# Mutating a nanobody against an acidic patch on PurS

An exposed helical aspartate, approached by the nanobody's framework, CDR2 and CDR3 at once, is the most distinctive residue of this site. The target is PurS, a subunit of phosphoribosylformylglycinamidine synthase, from Halobacteria. Nothing here is a binding measurement: all structures and outcomes are computed predictions.

Target sequence: MAAYTASVTVRLKPGVLDPEAETTKRALERLDFELEGLRSADRFEIDMEAMSADAAADRADAMATRLLANPTIHDYTVEVDPAETKPTQAEPTSADPASVDPTDADPASEVPEEETPR

Starting nanobody: QVQLQESGGGLVQPGGSLRLSCAASGDTVSDASLGWYRQSPGKQRELVATITRGGTPVHVYSVKGRFTISRENAKNAWYLQMNSLKPEDTGVYYCHAFWGDRDDSWGQGTQVTVSS

Computed backbone of the complex, before any changes:
């Protein structure tokens, strides 16, 4: 078993109307951007374990055909890459020889996060 | 017993192109996922591209747009078209067939060298 990331990108076929893309285009034009057109796509990044990259690709392709895409109105593509290996626990920080100051929670590290989702 | 044989490797300059072929004998590949892997010196064998049982080509990000995988089930064969080759593409390229209900098959490998 090995770890893979499969990416499925789903977009509308040429000629299929996309009202939300048009709304986005008009919003950009109201902000004084000039553009000839706008199209969007959904990208799914799927982490999985599989026996091989071939097996991961088959599974991602099945996900696309059975749920993520509608073949009447969509085209899709599949990419598969080995997932980044787990961090190597290179023990540099976890092996402090005599640190007596467990650095406590520094509020500054919390504040810079854009955590207010509302 | 399934035997896979690669061909089409060789020496090419950066920016050049090669087309690899894999031919299978001993079983049909029409119900298999078919792939190409490569192994650079001192590194593990890595995926380059696969084409699913349903015919969907799948490439790793590093070769997307440069390499194209295809299959011809009637000839029991599949191919890797490699364009815009870079020195980092150098390695031994192996074809692979995966059925899931029986053992995978690997080719013996073909050398691709991209060098001035």
């Amino acid at each position: 078993m090995a770890a893979y990331t499969a990416s499925v990108t789903v977009r509308l076929k040429p000629g299929v109307l996309d009202p939300e893309a048009e709304t986005t285009k008009r919003a950009l034009e109201r902000l004084d951007f000039e553009l000839e057109g706008l199209r969007s796509a959904d990208r799914f990044e799927i982490d999985m374990e599989a026996m091989s990259a071939d097996a991961a690709a088959d599974r991602a392709d099945a996900m696309a055909t059975r749920l993520l895409a509608n073949p009447t109105i969509h085209d899709y593509t599949v990419e598969v890459d080995p997932a980044e290996t787990k961090p190597t626990q290179a023990e540099p920080t976890s092996a402090d020889p005599a640190s007596v100051d467990p650095t406590d929670a520094d509020p500054a590290s919390e504040v810079p996060e854009e955590e207010t989702p509302r | 017993q399934v035997q896979l044989q690669e061909s089409g490797g060789g020496l090419v300059q950066p920016g050049g192109s090669l087309r690899l072929s894999c031919a299978a004998s001993g079983d049909t590949v029409s119900d298999a996922s078919l792939g190409w892997y490569r192994q650079s010196p001192g590194k593990q064998r890595e995926l380059v591209a696969t084409i699913t049982r349903g015919g969907t080509p799948v490439h790793v990000y590093s070769v997307k747009g440069r390499f194209t995988i295809s299959r011809e089930n009637a000839k029991n064969a599949w191919y890797l078209q490699m364009n815009s080759l870079k020195p980092e593409d150098t390695g031994v390229y192996y074809c692979h067939a995966f059925w899931g209900d029986r053992d995978d098959s690997w080719g013996q490998g073909t050398q691709v060298t991209v060098s001035s």

Numbering is sequential along each chain, with no antibody scheme. That aspartate is target D54, which shares its helix with D58 and D61, beside a strand carrying Y76, V78 and E79. Initially, binder Y37 and H96 hydrogen-bond to target D54, CDR2 spans helix and strand, and binder K64 forms a salt bridge with target E79.

Every mutation is in the binder, and target residues are labelled as such. Each mutant is compared with its parent, the best design so far.

## S33R and T56V

S33R with T56V is predicted to be deleterious. In the parent, S33 in CDR1 hydrogen-bonds to target D58, while T56 in CDR2 hydrogen-bonds to target D61 and rests against target V78. The mutant has no reliable pose. Arginine complements the site's charge but may be too long here, and valine lacks threonine's hydroxyl, so either could be responsible.

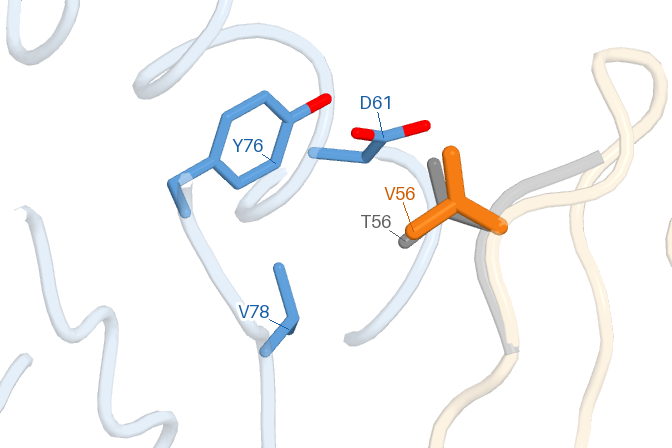
T56V overlaid on the parent's pose near target D61, Y76 and V78, with the old side chain gray, the new one orange and target residues blue. Only one of the repeated predictions is pictured each time, with dashes for its possible hydrogen bonds; only those that persist from model to model count as bonds in the text.

## S33R and T56F

Pairing S33R with T56F also reduces predicted binding. The same hydroxyls disappear, with an aromatic ring now at position 56, and the complex cannot be modelled confidently. Because both mutants share S33R, they say little about what position 56 prefers.

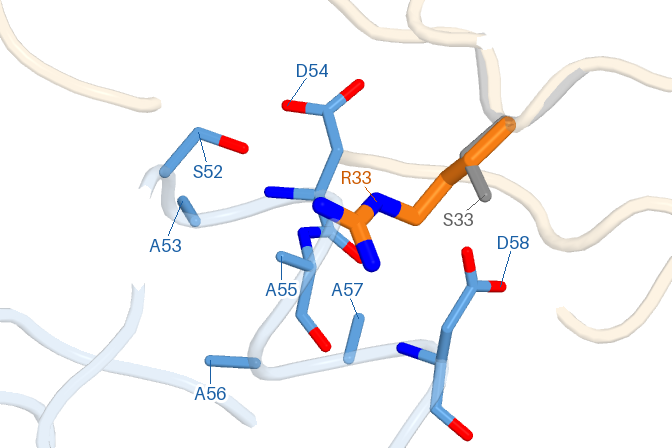
S33R overlaid on the parent's pose, beside target residues S52 through D58.

## S33K and V58I

The combination of S33K and V58I is computed to be unfavorable. Parent V58 lies against target A57, V78, E79 and V80. Isoleucine adds only a carbon there, so the long lysine at 33 seems the likelier culprit, but no dependable pose confirms this.

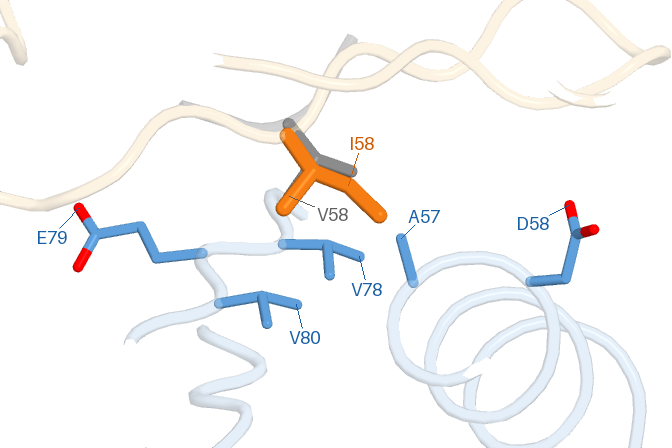
V58I superimposed on the parent complex, among target A57, V78, E79 and V80.

## S33N

Predicted binding is reduced by S33N alone. Asparagine could in principle replace serine's hydrogen bond to target D58, yet the mutant finds no convincing placement. This suggests that size or geometry matters at 33, beyond polarity.

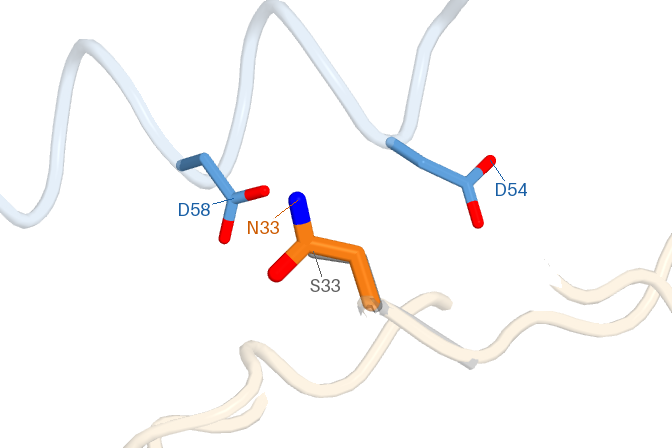
S33N overlaid on the parent's pose near target D54 and D58.

## R53D

R53D is predicted to be deleterious. Parent R53 engages target D58 through a salt bridge and a backbone hydrogen bond. The mutant's contacts are uncertain, but a carboxylate placed beside another carboxylate makes repulsion a reasonable inference.

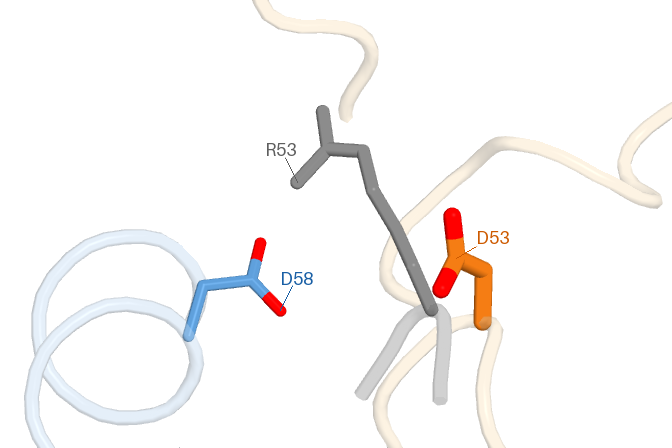
R53D and target D58, shown in the parent's pose.

## G35N and V58Y

Together, G35N and V58Y are computed to be unfavorable. G35 only grazes target D54, while V58 sits against the target strand. Both mutations add bulk and may crowd the interface, although without a trustworthy pose neither can be singled out.

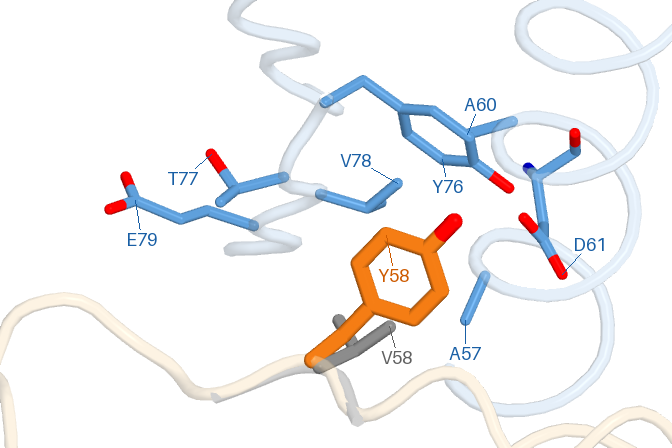
V58Y superimposed on the parent complex near target A57, D61, Y76 and V78.

## G35Y

With G35Y alone, predicted binding is reduced. No clear binding mode emerges. Glycine's marginal contact with target D54 need not mean there is a cavity to fill, and a tyrosine ring may simply obstruct the aspartate's approach.

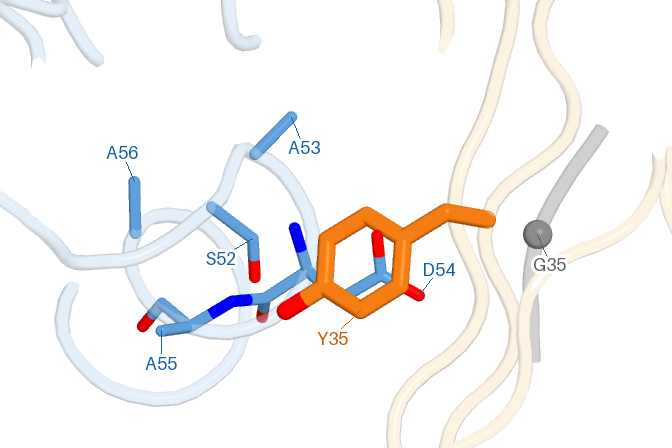
G35Y overlaid on the parent's pose, beside target residues S52 through A56.

## L34K and G35N

L34K plus G35N is predicted to be deleterious. Both parent residues merely brush target D54, and the mutant's placement is unresolved. Position 34 usually points into a nanobody's core, so lysine might disturb the fold, apart from any crowding at 35.

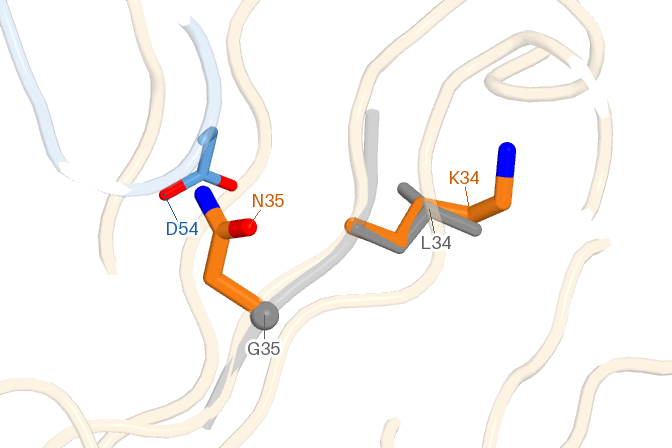
G35N and L34K near target D54, shown in the parent's pose.

## S33N and F98L

Combining S33N with F98L is computed to be unfavorable. Parent F98, in CDR3, lies against target D54 and A55, but leucine's contacts cannot be assigned reliably. Since S33N is unfavorable by itself, this is no evidence that position 98 needs a ring.

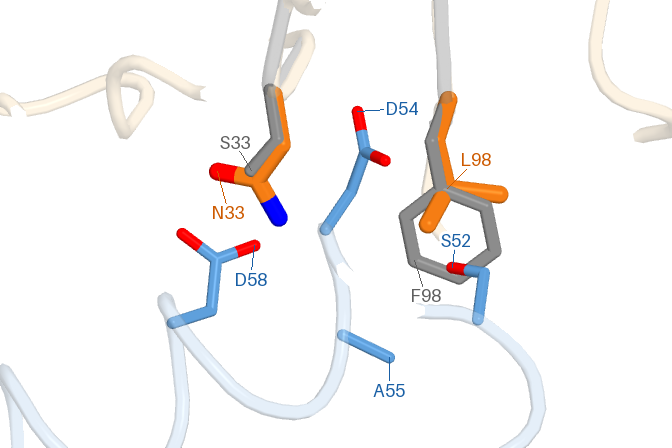
F98L and S33N superimposed on the parent complex near target D54, A55 and D58.

## T52D

T52D reduces predicted binding. Threonine nestles among target A57, D58 and D61 and hydrogen-bonds to the last of these. The mutant gives no credible complex, plausibly because it brings a negative charge between target aspartates.

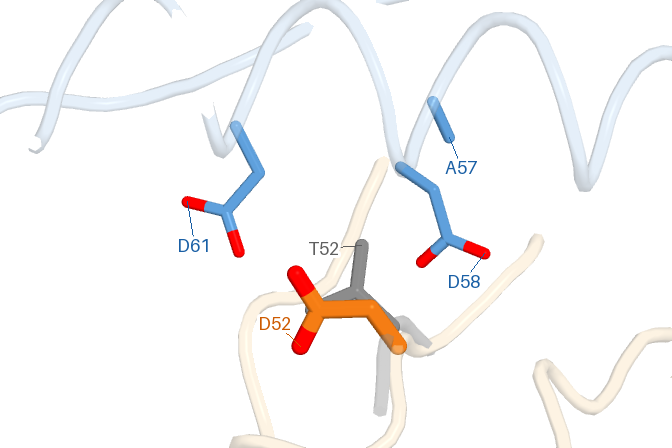
T52D overlaid on the parent's pose, facing target A57, D58 and D61.

## S33D and T50V

The S33D and T50V mutant is predicted to be deleterious. In the parent, S33 bonds to target D58 and T50 touches target D54, while the mutant's arrangement is uncertain. Repulsion at 33 is plausible, though valine's contribution is unknown. The starting design remains the parent.

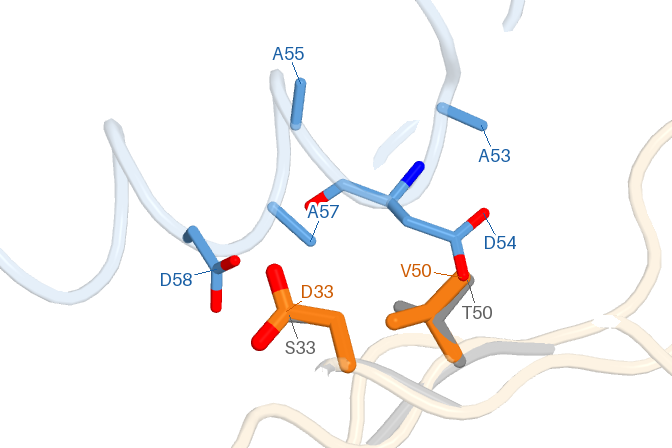
T50V and S33D superimposed on the parent complex near target D54, A57 and D58.

## T50A and G54S

With T50A and G54S, predicted binding is greatly improved. A50 keeps threonine's contact with target D54 using a smaller side chain. Binder G54 has no consistent partner, whereas the new serine hydrogen-bonds to target D61, and a short hydroxyl donor suits that carboxylate.

Contacts elsewhere shift too. S33 gains packing against target D58, Y37 bonds to the backbone of target D54, and F98 trades target D54 for target M51. Meanwhile, T52 loses target A57 and V58 loses target V80. The new hydrogen bond and a slight reseating may both help, but the mutations' effects cannot be separated. Both carry forward.

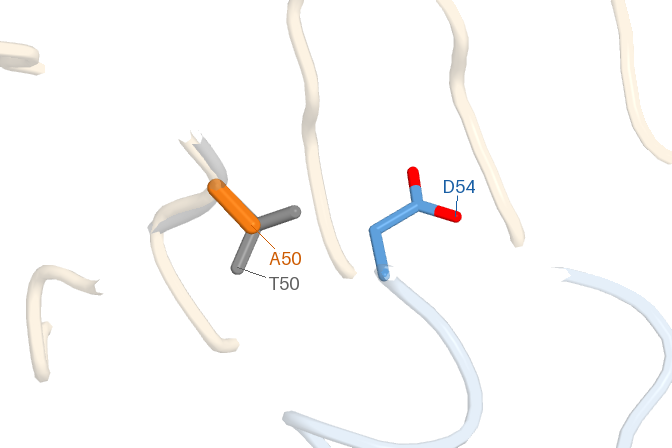
T50A beside target D54, with the parent overlaid on the mutant's pose.

## R53T and T56L

R53T with T56L is predicted to be beneficial. T53 gives up the salt bridge to target D58, but keeps the backbone hydrogen bond and adds a side-chain one. Parent T56 now hydrogen-bonds to target D61 and Y76, whereas leucine packs against target D61, Y76 and V78.

Covering the strand's aromatic and aliphatic side chains may repay the lost polar interactions, though neither mutation is tested alone. Both join the parent.

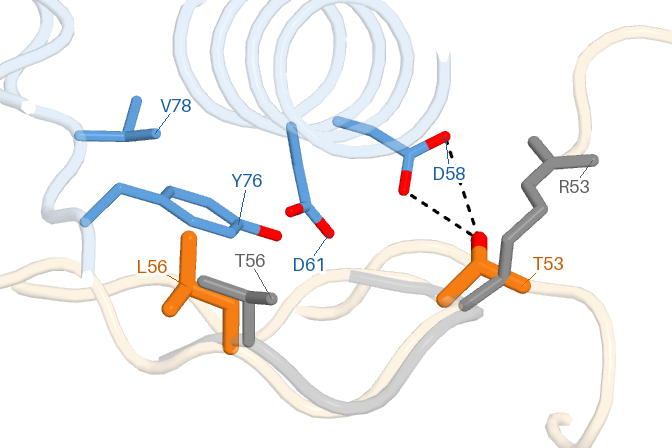
T56L and R53T with target D58, D61, Y76 and V78.

## S33T and S54I

S33T with S54I is computed to be strongly unfavorable. In this parent, S33 bonds to the backbone of target D54 and touches target D58, while S54 bonds to target D61. No reliable pose remains. Isoleucine cannot supply serine's hydrogen bond, and threonine's extra methyl may crowd position 33. Neither is kept.

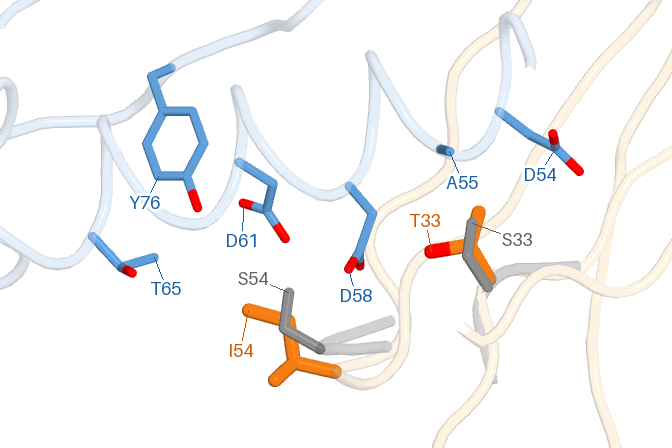
S33T and S54I overlaid on the parent's pose near target D54, D58, D61 and Y76.

## F98V

F98V improves predicted binding. Valine contacts target M51 and A55 just as phenylalanine does, so the contacts do not explain the gain. A compact hydrophobic group may simply fit more easily at the start of the helix. This mutation carries forward.

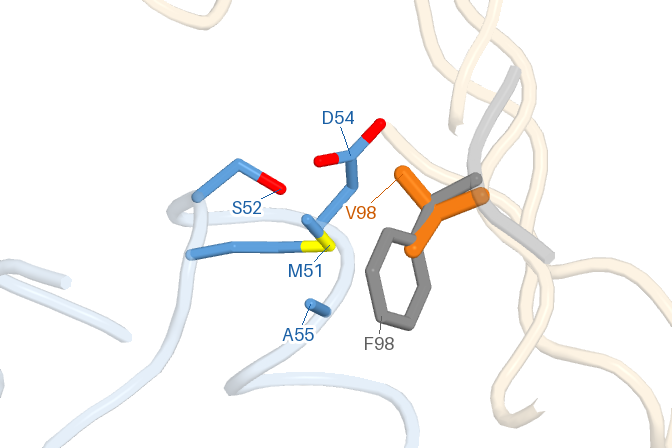
F98V beside target M51, S52, D54 and A55.

## L56N and V58N

Predicted binding is sharply reduced by L56N with V58N. Parent L56 covers target D61, Y76 and V78, and V58 also leans on target V78. The mutant cannot be placed with confidence, probably because polar amides are poor partners for this nonpolar patch. The parent stays.

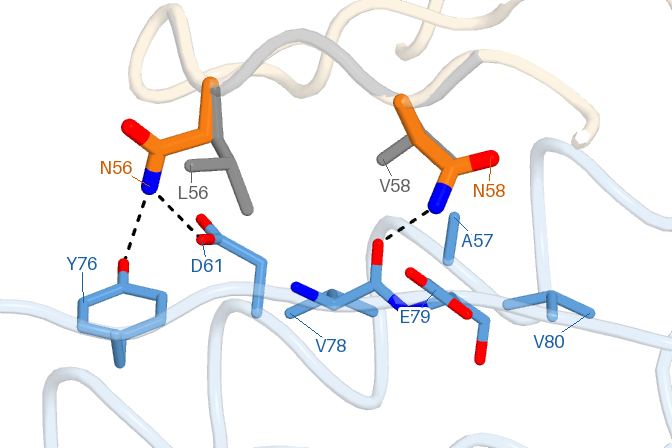
L56N and V58N with target D61, Y76, V78 and neighboring residues.

## What the predictions favor on PurS

The best design carries T50A, R53T, G54S, T56L and F98V. Its interface is confidently modelled, and its predicted binding is greatly improved over the start.

Final sequence: QVQLQESGGGLVQPGGSLRLSCAASGDTVSDASLGWYRQSPGKQRELVAAITTSGLPVHVYSVKGRFTISRENAKNAWYLQMNSLKPEDTGVYYCHAVWGDRDDSWGQGTQVTVSS

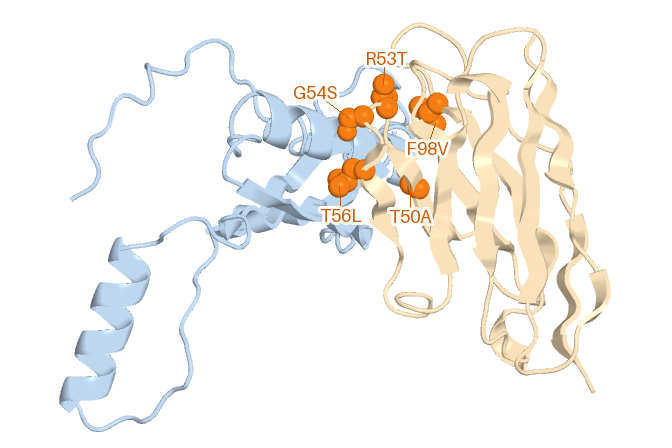
The whole final complex, with the target pale blue, the binder pale orange and side chains that differ from the start as orange spheres.

Along the acidic helix, the predictions favor small, neutral hydrogen-bond donors: S33 at the backbone of target D54, T53 at target D58, and T52 and S54 at target D61. Target D54 also bonds to Y37 and H96 and sits against the small A50. L47 touches target A53, and K64 pairs with target E79. Binder positions 37, 47, 64 and 96 are never mutated, so their importance is inferred from contacts alone.

On the flanks, the predictions favor aliphatic side chains: L56 and V58 over the strand around target V78, and V98 against target M51 and A55.

They argue against aspartate at 52 or 53, anything larger than serine at 33, added bulk at 35, and making 56 and 58 polar together. Positive charge is no shortcut on this acidic surface, since every mutant introducing lysine or arginine is computed to be unfavorable, though each also carries another mutation.